# Mutations at the interface of a nanobody and an Hsp20 family protein

The target was an Hsp20/alpha crystallin family protein from a Candidatus Parcubacteria bacterium, and the binder was a 119-residue nanobody.

Target sequence: MGFLEKLKKEKEIKEEKEEKIQNEDWLEKEGEVPVDVYQTKDYVVLEVPVAGVKPTDLEIYTEGDQVVIEGQRKVPEEDRDYLIQECFWGRFSRIVKIPIEVDFEKVEASLKDGLLIIKIPKISKTSGRKKITIK

Starting nanobody sequence: EVQLQESGGGLVQAGGSLRLSCAASGRTFSLRYMGWFRQAPGKEREFVAEISWLGSITYYADSVKGRFTISRDNAKNTVYLQMNSLKPEDTAVYYCAAQERLSRRYAYWGQGTQVTVSS

Backbone model:
Amino acid sequence: MGFLEKLKKEKEIKEEKEEKIQNEDWLEKEGEVPVDVYQTKDYVVLEVPVAGVKPTDLEIYTEGDQVVIEGQRKVPEEDRDYLIQECFWGRFSRIVKIPIEVDFEKVEASLKDGLLIIKIPKISKTSGRKKITIK
Amino acid sequence: EVQLQESGGGLVQAGGSLRLSCAASGRTFSLRYMGWFRQAPGKEREFVAEISWLGSITYYADSVKGRFTISRDNAKNTVYLQMNSLKPEDTAVYYCAAQERLSRRYAYWGQGTQVTVSS
């Protein structure tokens, strides 16, 4: 076994170990939550259906031009023998880049009837035409 | 890019407590979830606990729930694992791990710290 072959084999072993750790069952259950993003005159609004999720199971923050939504939908601790299982349970996340200028210092969030609503005011500079003076 | 350094491991008697620390350095602004994994002799590495960026969301393996508490201090770029009511079965090398912000997998790993629980 040559020197280069030994190095390749050692790299392959390390990569296999890292893949095995990353493929643990609970990690493979993380999902993305669907999001609608729209704007009104004064706001950008995100709407996120999170039925059964409590406010204490959500973490919402901003970083740069992005809104980050982290959460979990906890499986009840009762024994279950599913006949049909199509709902997502477990950890979920979504990262949304906001494509227009907004005031990330004034984000408001509410959760009602399983719908998470995040409102961000637009930055309202002069929105009309400005006359440029010629000297 | 990111380096993780564990500390706080050692030898402790059953029923005792230890607190592990994981200091992150480098491009820590790109981190997301951080967590702890462990590997006992002759076993595969297993998940122990993880915590979200702001610390509001935590997950625990069933075997440690109620005994271990994960926390983080982002001002210090440090994650902690408070381990109470330790059992011989908790004996393992404990690894700190971190997810990069746009990834669902743990990309960064520490070298591990040994925890030994004597009966």
């Amino acid at each position: 076994m040559g020197f280069l072959e030994k190095l390749k084999k050692e790299k392959e072993i390390k990569e296999e170990k890292e893949e095995k750790i990353q493929n643990e069952d609970w990690l493979e259950k993380e999902g993305e939550v669907p999001v609608d993003v729209y704007q009104t005159k004064d706001y950008v609004v995100l709407e996120v259906p999170v039925a059964g999720v409590k406010p204490t199971d959500l973490e919402i923050y901003t970083e740069g031009d992005q809104v980050v939504i982290e959460g979990q939908r906890k499986v009840p601790e009762e024994d279950r023998d599913y006949l049909i299982q199509e709902c997502f349970w477990g950890r979920f996340s979504r990262i949304v880049k906001i494509p227009i200028e907004v005031d990330f210092e004034k984000v408001e969030a509410s959760l009602k009837d399983g719908l998470l609503i995040i409102k961000i005011p637009k930055i309202s500079k002069t929105s009309g035409r400005k006359k440029i003076t010629i000297k | 890019e990111v380096q993780l350094q564990e500390s706080g491991g050692g030898l402790v008697q059953a029923g005792g407590s230890l607190r592990l620390s994981c200091a992150a350095s480098g491009r820590t602004f790109s981190l997301r979830y951080m967590g702890w994994f462990r590997q006992a002799p002759g076993k595969e590495r297993e998940f122990v606990a993880e915590i979200s960026w702001l610390g509001s969301i935590t997950y625990y393996a069933d075997s440690v729930k109620g005994r271990f508490t994960i926390s983080r201090d982002n001002a210090k770029n440090t994650v902690y694992l408070q381990m109470n009511s330790l059992k011989p079965e908790d004996t393992a090398v404990y690894y700190c791990a971190a997810q990069e912000r746009l990834s669902r997998r743990y990309a960064y790993w520490g070298q591990g710290t040994q925890v030994t629980v004597s009966s």

The target site combined strands bearing Glu59, Tyr61, Glu63, Glu70, Gln72, Arg91 and Ile95 with helical Trp26 and Asp57 and the loop residues Glu30 and Glu32. All structures, and the effect of each sequence change, were inferred by computation rather than measured. Each step mutated the parent, the best nanobody up to that point, and was compared with it. Numbering is sequential along each chain.

## Contacts across the three CDRs

Step 1 introduced Y33F in CDR1, where the tyrosine lay against target Glu70 and Arg91. The target was predicted to be held more weakly, and the parent was kept. No reliable pose emerged. Phenylalanine lacks only the hydroxyl, which suggested that a polar tip suited these charged neighbours.

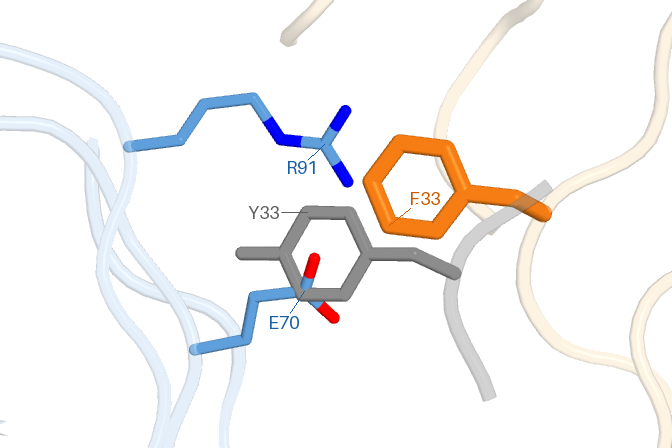
Y33F is shown with target Glu70 and Arg91, with the old side chain in gray, the new one in orange and target residues in blue. Here and below, any dashes link polar atoms that lie close in one sampled model; the discussion ignores those that don't recur across predictions.

Step 2 made I57E in CDR2, where isoleucine covered target Asp57, Leu58, Glu59, Glu70, Gly71 and Gln72. Predicted affinity was compromised, and the mutation was dropped. The variant could not be placed confidently, plausibly because its new carboxylate faced three acidic target residues.

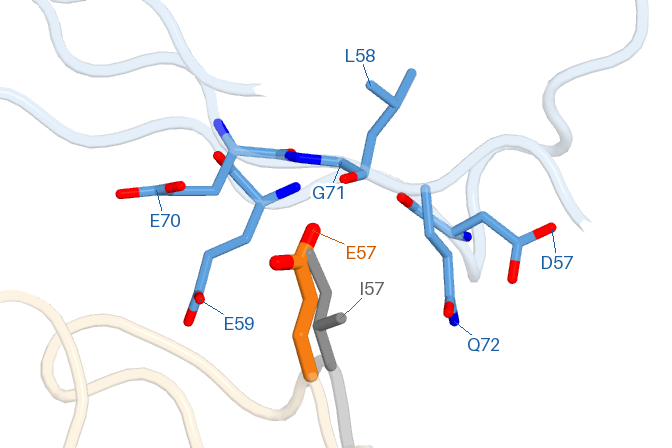
I57E is overlaid on the earlier pose, near target Asp57, Glu59 and Glu70.

Step 3 tested R104E in CDR3, where arginine touched target Glu30 and formed a salt bridge with Glu32. The variant underperformed the parent in the prediction and was discarded. Its pose was also uncertain; reversing the charge probably turned attraction to this acidic loop into repulsion.

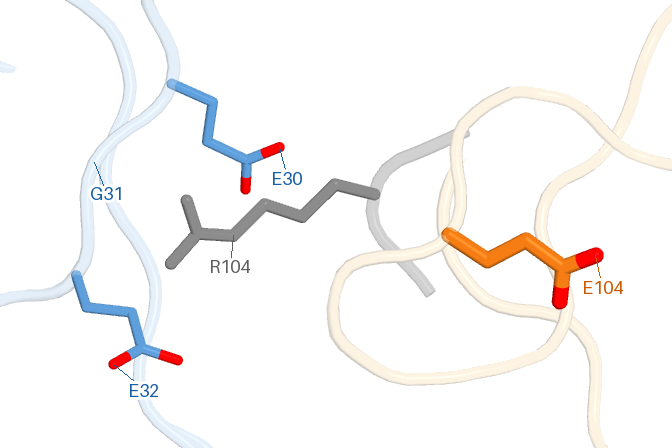
R104E is overlaid on the earlier pose, near target Glu30 and Glu32.

## CDR2 and the target strands

In step 4, W53R replaced a tryptophan resting on target Tyr61. Predicted binding improved, and the variant became the parent. Arg53 kept the Tyr61 contact and made a backbone hydrogen bond to target Glu59. Its long side chain could still lie against a ring, while its positive charge probably suited the acidic surroundings.

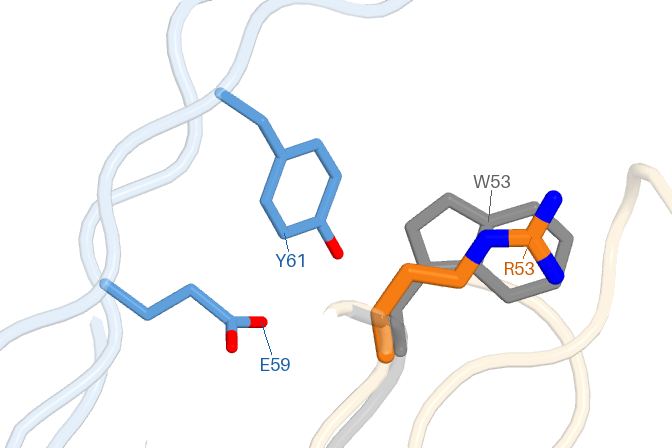
W53R is shown with target Glu59 and Tyr61.

Step 5 introduced Y59H, replacing a tyrosine that only grazed target Gln72. The model estimated that this boosted binding, and it was carried forward. His59 hydrogen-bonded to Gln72 and contacted target Arg91, although binder Leu102 left target Ile95. The smaller ring seemed better placed to offer a polar partner to the glutamine.

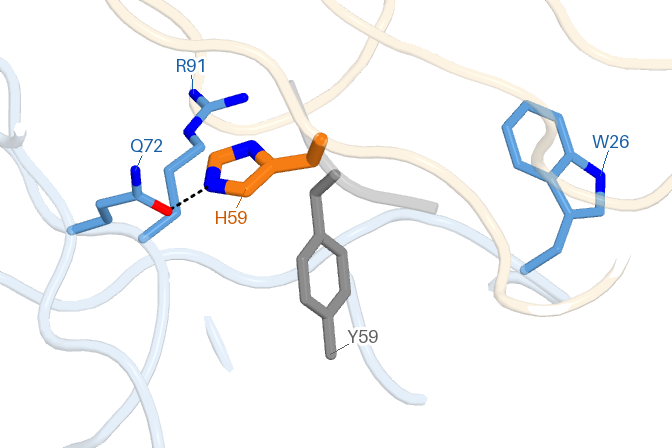
Y59H is shown with target Trp26, Gln72 and Arg91.

Step 6 made S56A, at a serine that touched target Glu59 and hydrogen-bonded to it through both backbone and side chain. The target was expected to be held about equally tightly, so the parent stayed. Alanine kept the backbone bond and the packing, suggesting that the hydroxyl was dispensable.

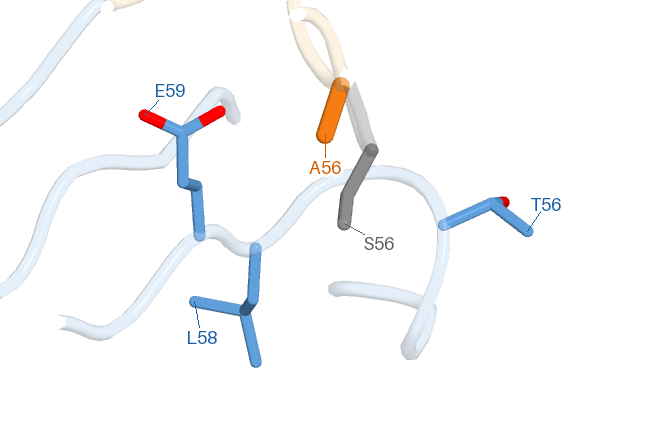
S56A is shown with target Thr56, Leu58 and Glu59.

In step 7, I57L altered the isoleucine spanning target Asp57 to Glu59 and Glu70 to Gln72. Predicted affinity improved, and the mutation was adopted. Leucine kept the contacts with Asp57, Glu59, Glu70 and Gly71 but not Leu58 or Gln72. Elsewhere, binder Arg32, Phe37 and Arg105 reached target Ile95, Asp25 and Gln22, respectively. Moving the branch point away from the backbone may have let the nanobody settle more comfortably.

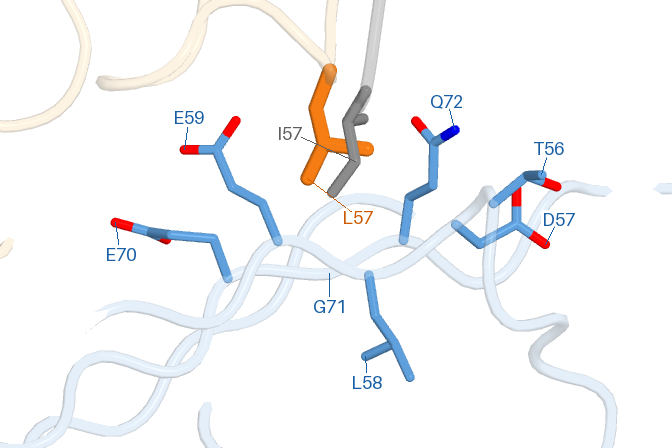
I57L is shown with target Asp57, Glu59, Glu70 and Gly71.

Step 8 combined L57M+R104T. Leu57 had lain over target Asp57, Glu59, Glu70 and Gly71, and Arg104 against target Trp26 and Glu30. The pair was predicted to underperform the parent and was rejected. Methionine added a contact with target Gln72, while threonine retained only Glu30, and binder Arg32 lost its hydrogen bond to target Ser93. Losing a positive charge beside the acidic loop may have mattered, but neither mutation was tested alone.

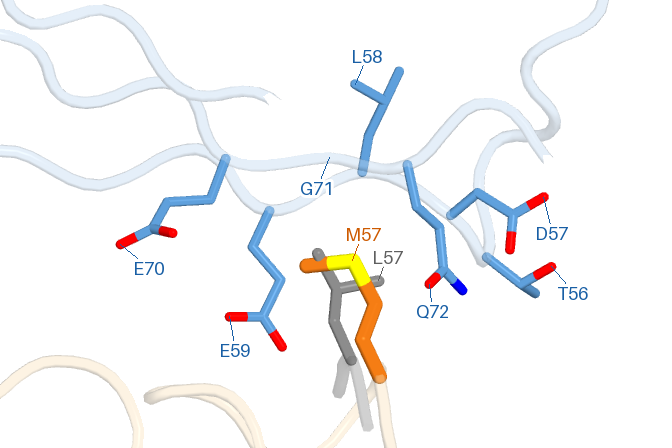
L57M is shown with target Asp57, Glu59, Glu70 and Gln72.

Step 9 tested L57F at the same leucine, on the patch around target Glu59 and Gly71. Predicted binding weakened sharply, and leucine was retained. Phenylalanine additionally reached target Leu58 and Gln72, but the pose shifted and binder Arg32, Phe37 and Arg45 lost contacts. The rigid ring was probably too bulky, so touching more of the patch did not mean fitting it better.

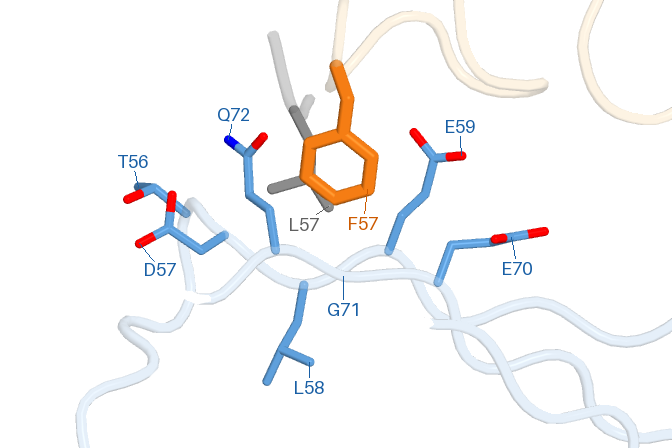
L57F is shown with target Leu58, Glu59, Gly71 and Gln72.

## Around target Tyr61, Glu63 and Ile95

Step 10 introduced R101K in CDR3. The arginine formed a salt bridge with target Glu63, hydrogen-bonded to Gln66 and touched Ile95. The model estimated essentially no change in binding, and the parent was kept. Lysine preserved the Gln66 and Ile95 contacts but not the salt bridge, which therefore appeared to contribute little.

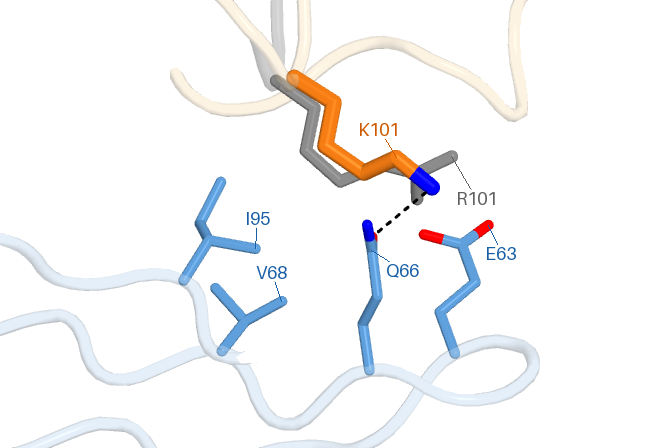
R101K is shown with target Glu63, Gln66 and Ile95.

In step 11, R53W restored the starting residue where arginine lay against target Tyr61 and bonded through its backbone to Glu59. The target was predicted to be held more weakly, so arginine stayed. Tryptophan made both of those contacts, although several were lost elsewhere. The backbone bond thus did not explain arginine's advantage, leaving charge or flexibility as likelier reasons.

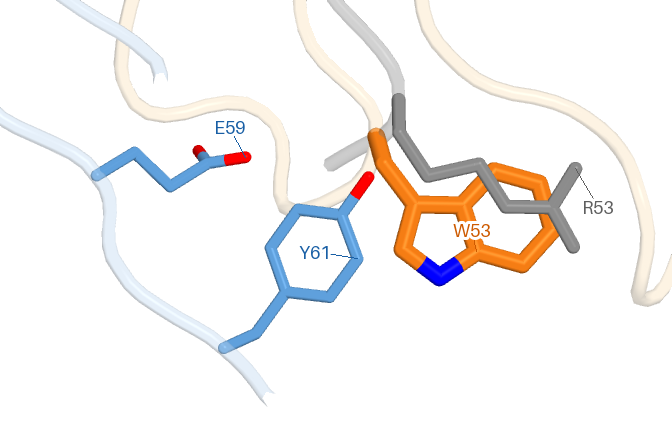
R53W is shown with target Glu59 and Tyr61.

Step 12 made R32N in CDR1. This arginine formed salt bridges with target Glu30 and Glu70, hydrogen-bonded to Ser93 and touched Ile95, while lying near the like charge of target Arg91. Predicted affinity was compromised, and the variant was discarded. Asparagine merely brushed target Tyr61 and Glu70, and the pose moved. A short, neutral side chain apparently could not link the acidic loop to the strands.

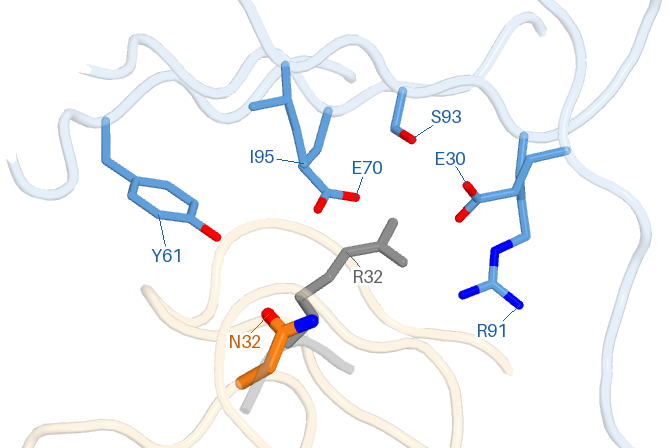
R32N is shown with target Glu30, Glu70, Arg91 and Ser93.

Step 13 paired F29A+R101N. Phe29 in CDR1 had only marginal contact with target Glu63, whereas Arg101 engaged target Glu63, Gln66 and Ile95. The variant roughly matched the parent in the prediction and was not adopted. Ala29 remained marginal, and Asn101 only skimmed Gln66 and Ile95. Unless the two effects cancelled, neither original side chain seemed essential.

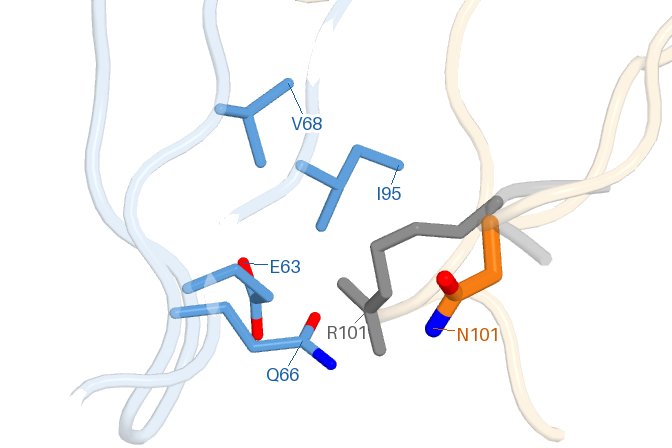
R101N is shown with target Glu63, Gln66 and Ile95.

## Around target Glu59, Glu70 and Arg91

Step 14 tested Y33M, replacing the tyrosine set against target Glu70 and Arg91. Predicted binding weakened greatly, and the parent was retained. Methionine touched only Glu70, the pose shifted, and binder Arg32 lost its bonds to target Glu70 and Ser93. A flexible, nonpolar chain probably could not support this arrangement as a ring with a hydroxyl did.

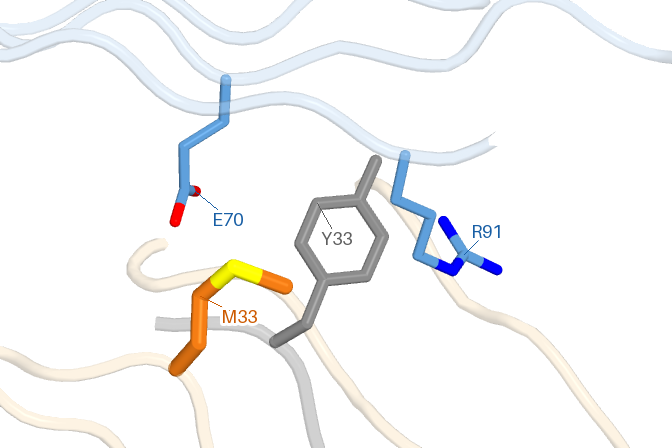
Y33M is shown with target Glu70 and Arg91.

In step 15, Y33D placed an acid at the same position, beside target Glu70 and Arg91. The model estimated diminished binding, and tyrosine was kept. Aspartate formed a salt bridge with Arg91 but sat close to the like charge of Glu70. The pose moved, and binder Arg32 again lost its bonds to Glu70 and Ser93. These oppositely charged neighbours seemed to favor a polar but neutral partner.

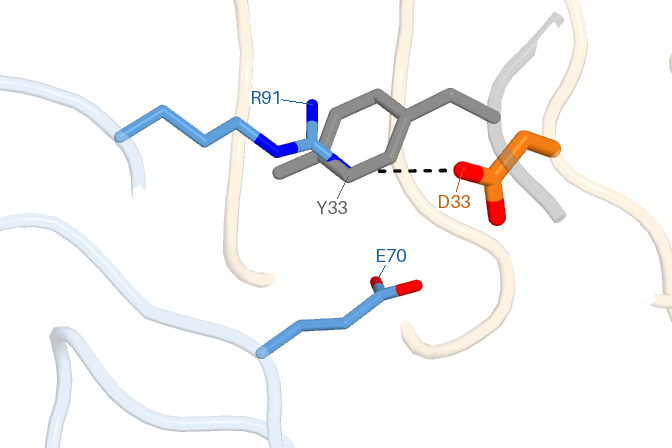
Y33D is shown with target Glu70 and Arg91.

Step 16 introduced S56D at the serine hydrogen-bonded to target Glu59. The target was expected to be held far more weakly, and the mutation was rejected. No dependable pose was obtained. Since alanine had been tolerated, the likely cause was a carboxylate forced against Glu59, rather than loss of the hydroxyl.

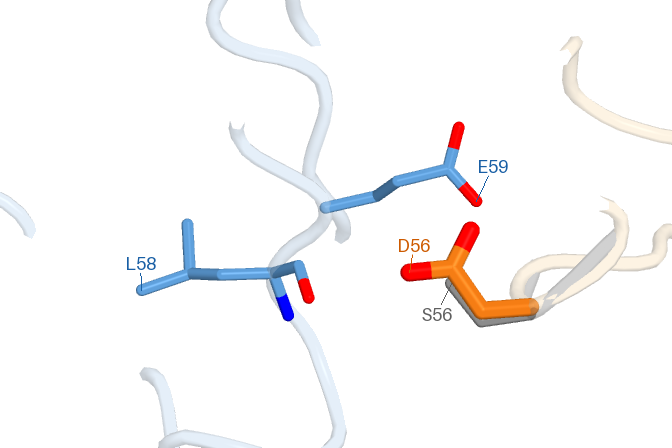
S56D is overlaid on the earlier pose, near target Leu58 and Glu59.

Step 17 made E50K in CDR2, where glutamate formed a salt bridge with target Arg91. Predicted affinity was compromised, so the parent stayed. Lysine gained salt bridges with target Glu28 and Glu30 but lay against Arg91, which lost its contact with binder Tyr33. Even on this acidic surface, pairing with the local positive charge appeared more valuable than reaching further acids.

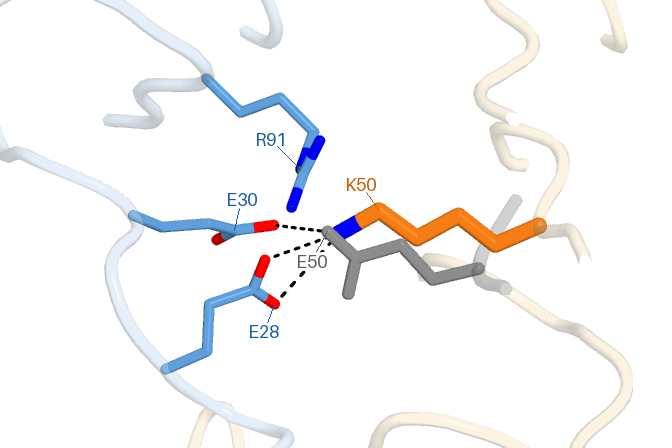
E50K is shown with target Glu28, Glu30 and Arg91.

## CDR1 and CDR3 near target Glu63

Step 18 combined F29R+R101L. Phe29 lay at the fringe of target Glu63, while Arg101 formed a salt bridge with that residue and also contacted target Gln66 and Ile95. The variant was predicted to outperform the parent and was adopted. Arg29 still only grazed Glu63, and Leu101 rested against it without polar bonds. These contacts did not explain the gain, and neither mutation could be credited alone.

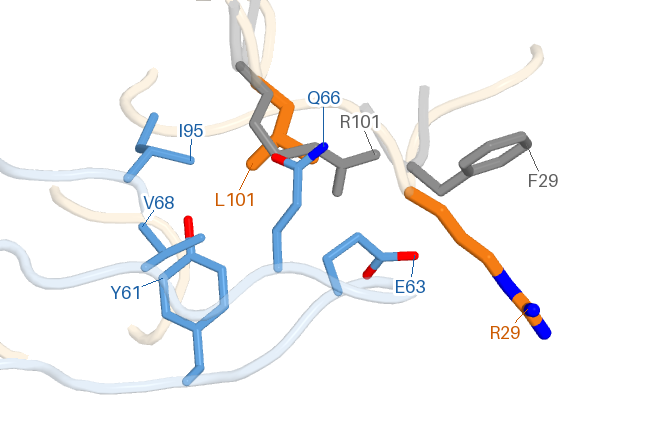
R101L and F29R are shown with target Tyr61, Glu63, Gln66 and Ile95.

## The resulting interface

The best design overall carried F29R+W53R+I57L+Y59H+R101L. It was predicted to bind far better than the starting nanobody, with a confidently modelled interface in which binder Arg53 also formed a salt bridge with target Glu63.

Final nanobody sequence: EVQLQESGGGLVQAGGSLRLSCAASGRTRSLRYMGWFRQAPGKEREFVAEISRLGSLTHYADSVKGRFTISRDNAKNTVYLQMNSLKPEDTAVYYCAAQELLSRRYAYWGQGTQVTVSS

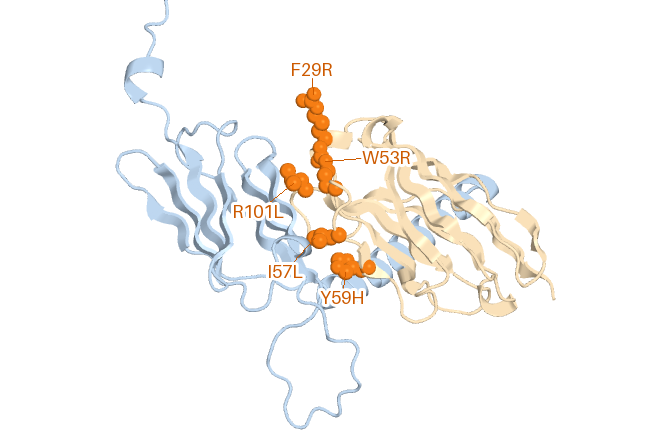
The whole final complex is shown with the target in pale blue, the binder in pale orange and side chains that differ from the start as orange spheres.

The predictions favored a binder that matched the target's charges locally. At the centre, they called for Arg32 to bridge target Glu30 and Glu70, Tyr33 to lie against target Glu70 and Arg91, and Glu50 to pair with that arginine. Binder Arg104 suited the acidic loop. Binder Phe37, Phe47 and Tyr106 contacted target Trp26 in both the starting and final designs, although their importance was not tested.

Along the target strands, CDR2 fared best with arginine at position 53, a small neutral residue at 56, leucine at 57 and histidine at 59, while its backbone hydrogen-bonded to target Glu59. Binder positions 29 and 101 were more permissive, with arginine and leucine favored as a pair.

The predictions disfavored acids at binder positions 33, 56, 57 and 104, lysine at 50, a bulky ring at 57, asparagine at 32 and every tested replacement of Tyr33. Extra contacts or salt bridges did not compensate when a mutation disturbed the network around target Glu70 and Arg91.